Engineer: The target is the phage regulatory protein CII (CP76) from Gammaproteobacteria: MLLSKKSTRNAKPSARCALEAAASIASDFNVSEIARVMAKSPTTLSNKLNTNIDSHVLTLQEAIAIQNITNDSRILNAWAYSEGKTVIDLPDVGLSDEELADQVLHLQEASGDFAKSVRLSRADGVITASDFDVIQKRSLAAITAILHVTAELEQMVRPDPNKPVSAKATALKVA

The starting design is a 76-residue minibinder: SPRARARQERNKRILTKILVVLEVPGDPENAEIIRLVEQGIASDDEAEVQRLVARIIELLKGRPNTDVLLALARKI

This is the structural model for those sequences.
């Protein structure tokens, strides 16, 4: 689990349940400010974020809005984790002018950085929590680089001349 | 172009974020801004999207508690 942090370190582990993640927003952000952006009562929002209060329920729309306001994806990440999945950012292809060849070189560099972090972490026979944080960061960077190359290649896809164009497009004539 | 299509998809994601926040209160006073945001999400014309976003920003400036929404809109 590349994004899982169960650790004996002093750092608080990431929430593993979407509801716990939502509740932790009240600890890390100004709930009154979020509520004002949403045009909701601060008291109502605070109660919805409190897992001990069953008379108030956070809706999916509210959870999404909170993440849009805070730019914090903890609820999405915790939900994905509980389903045995992870979340990776989509590459920002429209903002890059890099050629495909340079993107492949960046992928090779990111893969090498990951391999180096594994090699260095094993040097004394013990992988520390700090070592693992570096390994995890490099793992995500390598995955992102793969996705970036794939997304660039997708933009180069041309119709296969041996497969027909959709018959629906041809058949959409009236009468 | 592939670059324009990727930029359009990024902009639609930003507009969708704005839409979800605007819809939470169910406030009829948001109706005009919501219509403009929905038009921007549906549009394939970058010039039209830029005009809609400019209008959205002007409407948001006239309202309280909009700094987050303004910051989102300005990324487009």
């Amino acid at each position: 689990m590349l994004l899982s942090k169960k650790s004996t370190r002093n750092a608080k582990p990431s929430a593993r349940c979407a509801l716990e993640a939502a509740a932790s927003i009240a600890s890390d952000f100004n709930v009154s400010e979020i509520a004002r952006v949403m045009a909701k009562s601060p008291t109502t929002l605070s109660n919805k974020l409190n897992t001990n209060i069953d008379s108030h329920v956070l809706t999916l729309q509210e959870a999404i809005a909170i993440q849009n306001i805070t730019n914090d994806s903890r609820i999405l990440n915790a939900w994905a984790y509980s389903e045995g999945k992870t979340v990776i950012d989509l590459p920002d292809v429209g903002l890059s002018d890099e050629e495909l060849a340079d993107q492949v070189l960046h992928l090779q560099e990111a893969s090498g950085d990951f391999a180096k972090s594994v090699r260095l972490s094993r040097a004394d026979g013990v992988i520390t929590a700090s070592d693992f944080d570096v390994i995890q960061k490099r793992s995500l960077a390598a995955i992102t680089a793969i996705l970036h190359v794939t997304a660039e290649l997708e933009q180069m896809v041309r119709p296969d001349p041996n497969k027909p164009v959709s018959a629906k497009a041809t058949a959409l004539k009236v009468a | 172009s592939p670059r324009a299509r990727a930029r359009q998809e990024r902009n639609k994601r930003i507009l969708t974020k704005i839409l979800v926040v605007l819809e939470v209160p169910g406030d009829p006073e948001n109706a005009e801004i919501i219509r403009l945001v929905e038009q921007g999400i549906a549009s394939d014309d970058e010039a039209e999207v830029q005009r809609l976003v400019a209008r959205i920003i002007e409407l948001l400036k006239g309202r309280p508690n909009t700094d987050v929404l303004l910051a989102l809109a300005r990324k487009i």

Where do they meet?

Analyst: All structures and outcomes here are computed, not measured. The binder's first helix lays Val20, Val21 and Val24 across a largely nonpolar patch that includes the target's Met38, Ile64, Ala65 and Ile69. Its N-terminal end reaches the target's Val93 loop and Gln155, while binder Asn65 and Val68 meet target Arg36 and Val37.

Engineer: What does K12R/V37L/L72I do to the binder?

Analyst: It is predicted to bind better and becomes the parent. Binder positions 12 and 37 make no steady target contact before or after, and Ile72, in helix 4, grazes target Asn68 just as leucine does. The contacts don't explain the gain.

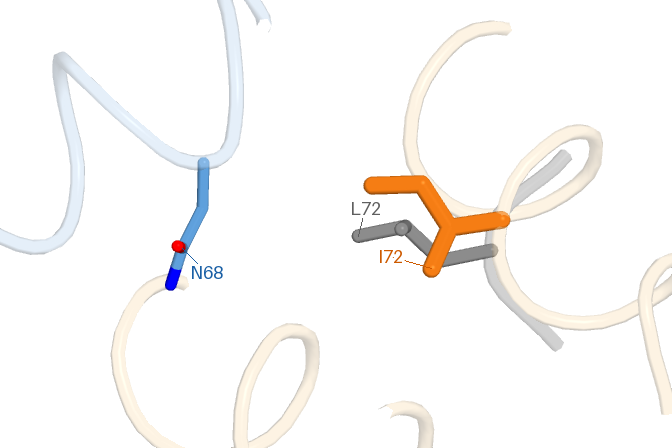
L72I beside target Asn68, with the old side chain gray, the new one orange and target residues blue. Here and below, any dashes link polar atoms that lie close in one sampled model; the discussion ignores those that don't recur across predictions.

Engineer: And A6V/V20M/N65V?

Analyst: It ranks far lower, with no reliable pose. In the parent, Ala6 rests on target Val93, Val20 on target Ile64 and Ala65, and the loop residue Asn65 on target Arg36. Methionine may be too long for position 20, but any of the edits could be responsible.

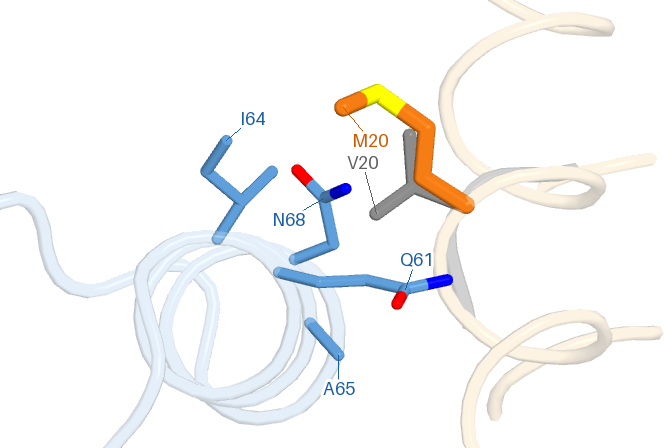
V20M with target Gln61, Ile64, Ala65 and Asn68.

Engineer: How about R3E/R5D/V20F?

Analyst: It underperforms badly in silico, and its placement is uncertain. The parent's Arg3 forms a salt bridge with target Glu99, and Arg5 hydrogen-bonds to target Gln155. Reversing their charges near acidic target residues could hurt, as could forcing a ring into Val20's place.

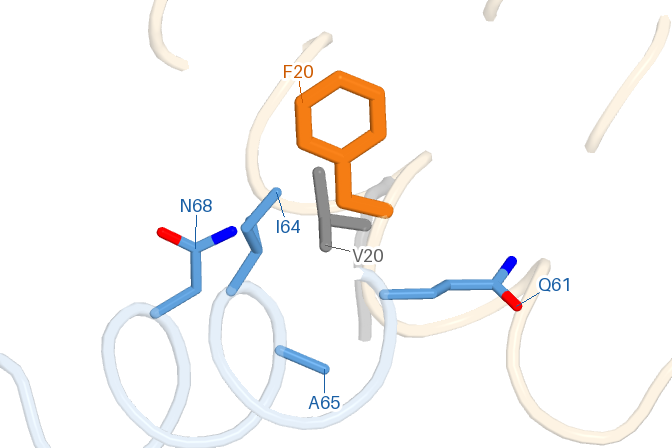
V20F with target Gln61, Ile64, Ala65 and Asn68.

Engineer: What happens with V20I/E23D?

Analyst: The modelled interface deteriorates. Ile20 keeps valine's packing on target Ile64 and Ala65, and both new residues make backbone hydrogen bonds with target Gln61, which Glu23 only brushes. However, binder Val68 leaves target Val37, so the local gains may cost fit elsewhere.

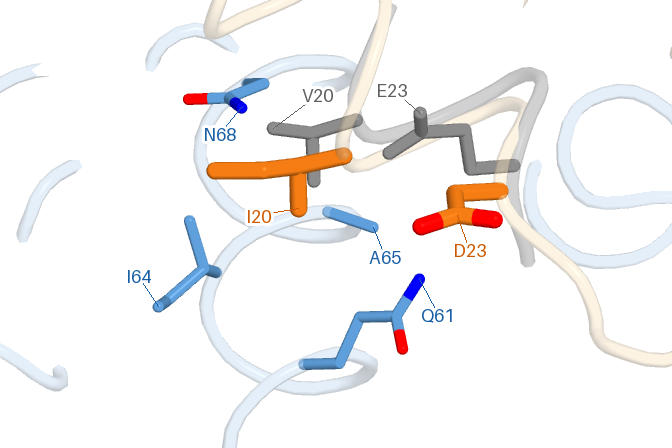
V20I/E23D with target Gln61, Ile64, Ala65 and Asn68.

Engineer: What about Q8R/P25I?

Analyst: This variant ranks higher and is the new parent. Position 8 has no steady target contact either way. At the end of helix 1, Pro25 touches only target Ala39, whereas Ile25 also covers Met38. Neighbouring Val24 trades packing on target Lys40 for a backbone hydrogen bond and adds target Glu62 and Ala65. Fuller coverage of the patch plausibly outweighs Arg5's lost bond to target Gln155.

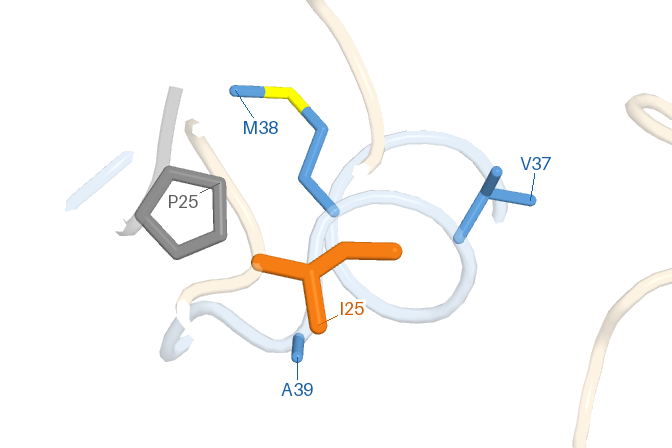
P25I with target Val37, Met38 and Ala39.

Engineer: And A6R/A71L on that parent?

Analyst: It outperforms in silico, so both edits carry forward. Ala6 only skims target Gly94, but Arg6 packs on target Val93, and binder Arg7 and Arg10 join it. Arginine's long aliphatic stem can cover a nonpolar side chain while its charge stays solvated. Leu71 loses alanine's contact with target Leu2, so position 6 is the likelier contributor, though it isn't isolated.

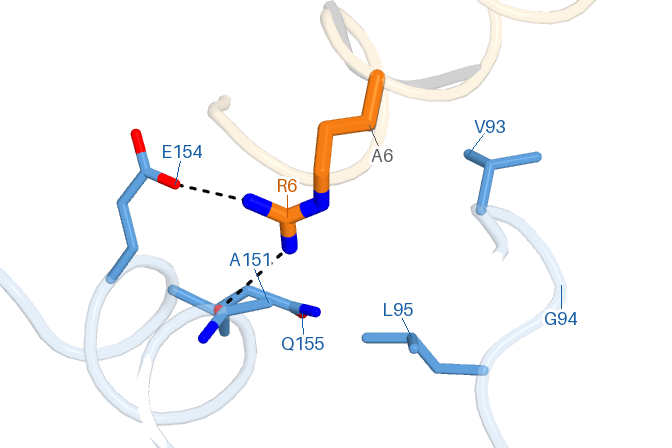
A6R with target Val93, Glu154 and Gln155.

Engineer: How does N11H/A42E/N65D fare?

Analyst: It is a poorer predicted binder. Binder positions 11 and 42 stay off the interface. Asp65 still lies against target Arg36 but loses asparagine's hydrogen bond, and binder Asp67 loses its salt bridge to that arginine. An extra negative charge seems no substitute for the original geometry.

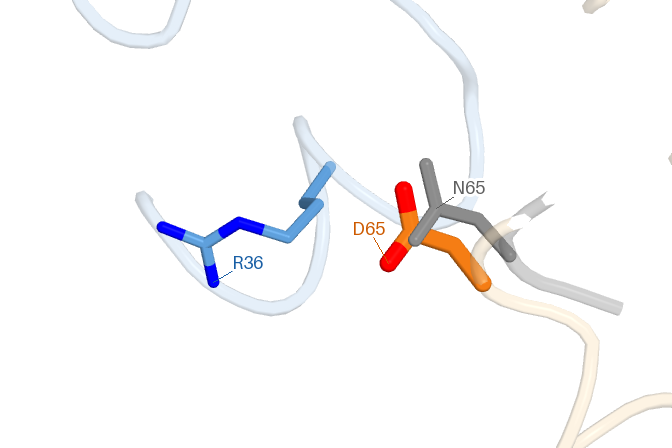
N65D with target Arg36.

Engineer: What does R6P/E23I give?

Analyst: A lower rank. Pro6 keeps contact with target Val93 and adds Gln155, and binder Arg3 gains a salt bridge to target Glu152. But Ile23 cannot make Glu23's hydrogen bond to target Gln61, and proline may also disturb the helix.

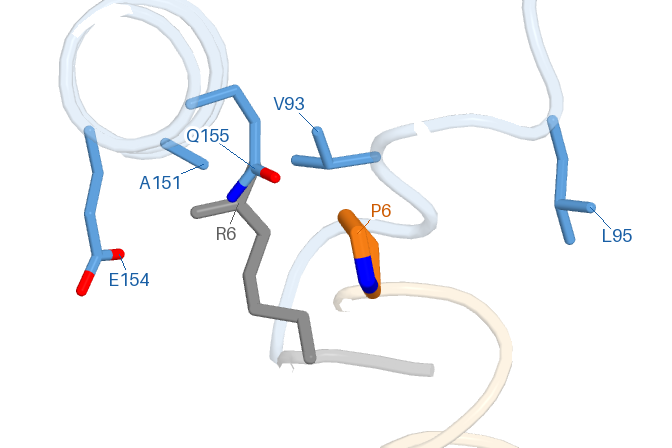
R6P with target Val93, Ala151 and Gln155.

Engineer: And R7Y/K75M?

Analyst: The ranking is about level, and the parent stays. Tyr7 only grazes target Val93, where Arg7 packs, and binder position 75 has no steady contact in either form. Arg7's packing appears dispensable here.

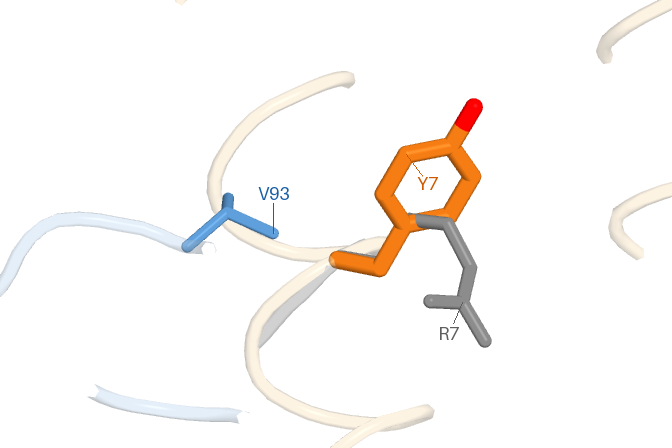
R7Y near target Val93, with the old binder overlaid on the new pose.

Engineer: What about R5A/I72E?

Analyst: It is predicted to bind worse. Ala5 gives up arginine's salt bridge to target Glu154, and Glu72 loses the light touch on target Asn68. Binder Ile25 picks up target Val37, but Val68 leaves it, and the polar links from binder Asn65 and Asp67 to target Arg36 break. Ile72 may help position helix 4.

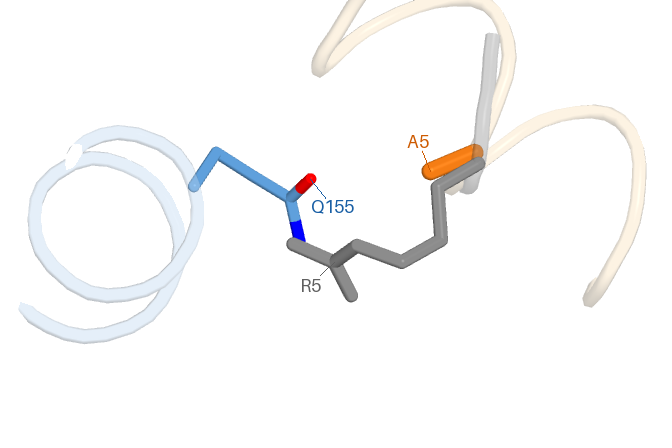
R5A near target Gln155, with the old binder overlaid on the new pose.

Engineer: How does R6Q/V68L compare?

Analyst: The modelled interface deteriorates sharply. Gln6 stays on target Val93 and hydrogen-bonds to Gln155, but binder Arg7 and Arg10 come off Val93. Leu68 keeps target Ile69 while ceding Val37 to binder Ile25, and Asp67's bridge to target Arg36 goes. With both regions disturbed, neither edit can be singled out.

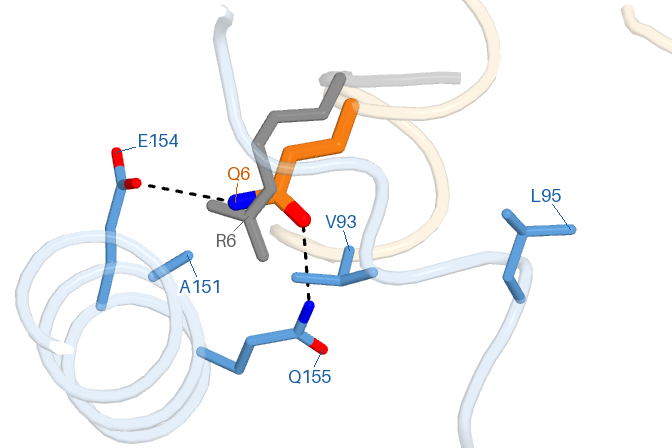
R6Q with target Val93, Glu154 and Gln155.

Engineer: And K17M/I25T/I72A?

Analyst: It ranks much lower, though the contacts change little. Met17 retains lysine's packing and backbone hydrogen bond with target Asn68, Thr25 still meets target Met38 and Ala39, and Ala72 loses only a glancing contact with Asn68. Threonine may be too polar for that patch, or alanine too small to support helix 4.

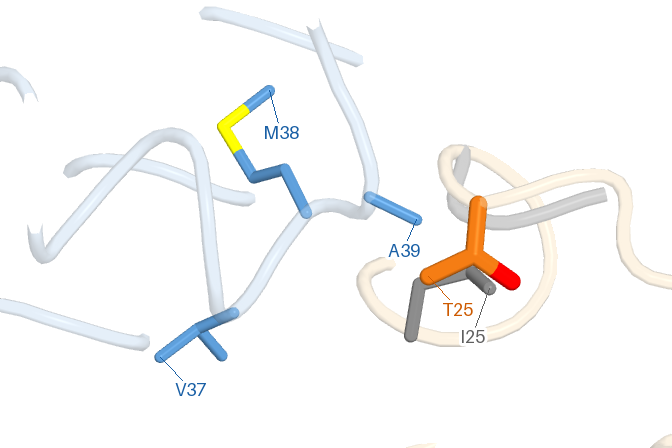
I25T with target Val37, Met38 and Ala39.

Engineer: What comes of R6K/I72S?

Analyst: A much poorer predicted binder. Lys6 still packs on target Val93, but binder Arg10 no longer does. Ser72 loses target Asn68, binder Asp67 loses target Arg36, and Ile25 replaces Val68 on target Val37. That resembles the glutamate variant, again suggesting a supporting role for Ile72.

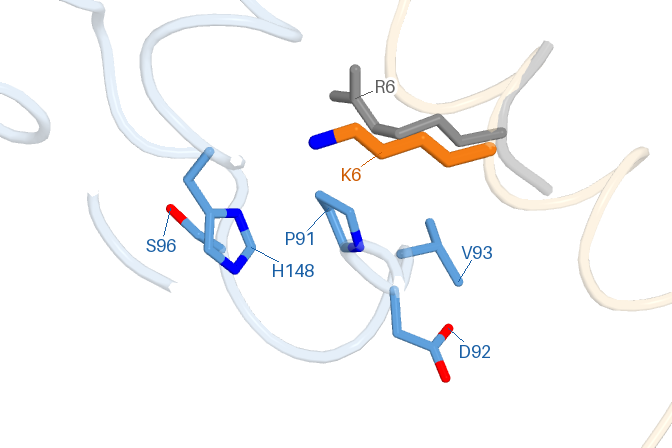
R6K with target Asp92, Val93 and Ser96, the old binder overlaid on the new pose.

Engineer: How about R3A/R7H/N65Q?

Analyst: It underperforms in silico. Ala3 forfeits the parent's salt bridge to target Asp97, and His7 only skims target Val93. Gln65 touches target Arg36 without asparagine's hydrogen bond, and Asp67's bridge disappears too. As with aspartate, the polar contacts around Arg36 seem sensitive to position 65.

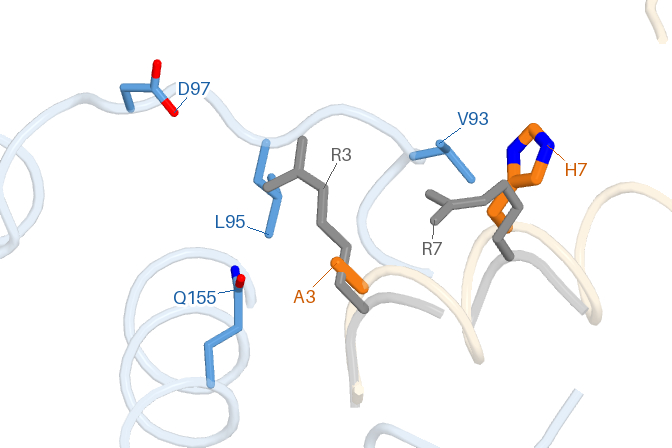
R3A/R7H with target Val93, Asp97 and Gln155.

Engineer: And R3K/V21P?

Analyst: Predicted binding is far worse. Lys3 keeps the charge but not the bridge to target Asp97. Pro21 holds target Ala65 and loses Ile69, while binder Val24 leaves target Met38, and Arg7 and Arg10 leave target Val93. Proline lacks the amide hydrogen a helix needs and could distort this one.

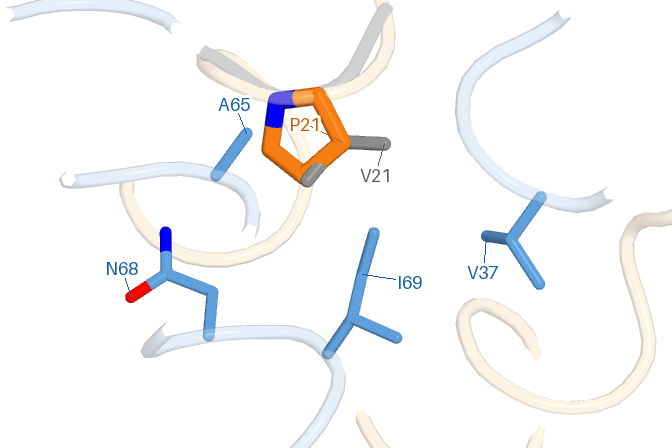
V21P with target Val37, Ala65, Asn68 and Ile69.

Engineer: What does R6G/V24I/D67Y do?

Analyst: It ranks lower, and the pose shifts. Gly6 only brushes target Val93, which binder Arg7 and Arg10 also release. Ile24 keeps target Met38, Gln61 and Glu62 but loses Ala65 and the backbone bond to Lys40, perhaps through its added bulk. Tyr67 cannot replace aspartate's bridge to target Arg36, and binder Asn65's hydrogen bond goes as well.

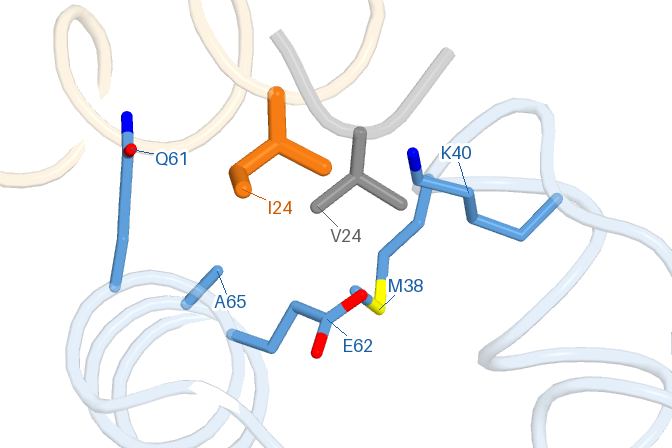
V24I with target Met38, Lys40, Gln61, Glu62 and Ala65.

Engineer: And R3S/V21T?

Analyst: The modelled interface deteriorates greatly. Ser3 has no steady contact in place of the bridge to target Asp97. Thr21 keeps target Ile69, but both it and binder Val20 lose target Ala65. Threonine matches valine's shape, so its hydroxyl may be unwelcome here, though the lost bridge could matter too.

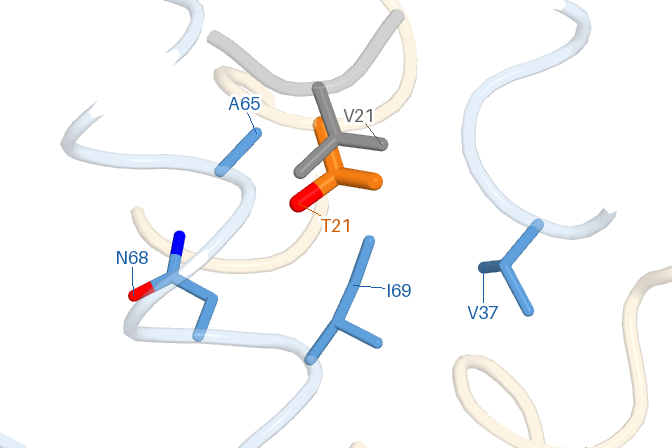
V21T with target Val37, Ala65, Asn68 and Ile69.

Engineer: Which design comes out best overall?

Analyst: The one carrying A6R/Q8R/K12R/P25I/V37L/A71L/L72I, which ranks far above the start and has a confidently predicted interface: SPRARRRRERNRRILTKILVVLEVIGDPENAEIIRLLEQGIASDDEAEVQRLVARIIELLKGRPNTDVLLLIARKI

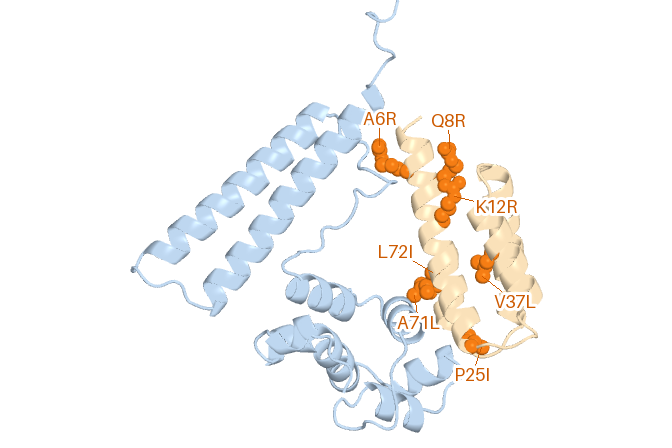
The final complex, with the target pale blue, the binder pale orange and side chains changed from the start as orange spheres.

Engineer: So what does this target want from a binder?

Analyst: Edits come in groups, so each preference is an inference. The predictions favor compact nonpolar side chains at the centre: valines at binder positions 20, 21 and 24 over target Met38, Ile64, Ala65 and Ile69, with Ile25 reaching target Met38 and Ala39. Beside them, binder Lys17 meets target Asn68, and Glu23 hydrogen-bonds to target Gln61.

At the N-terminal end they favor arginines, with Arg3, Arg5 and Arg10 pairing with target Asp97, Glu154 and Asp92, and Arg6 covering target Val93. Position 7 looks more tolerant. On the other flank they favor Asn65 and Asp67 around target Arg36, Val68 on target Val37 and Ile69, and a bulky nonpolar residue at 72.

They disfavor larger side chains at binder positions 20, 24 and 68, threonine at 21 or 25, new prolines in helix 1, replacing Arg3 or Arg6 even with lysine, and small or polar residues at 72.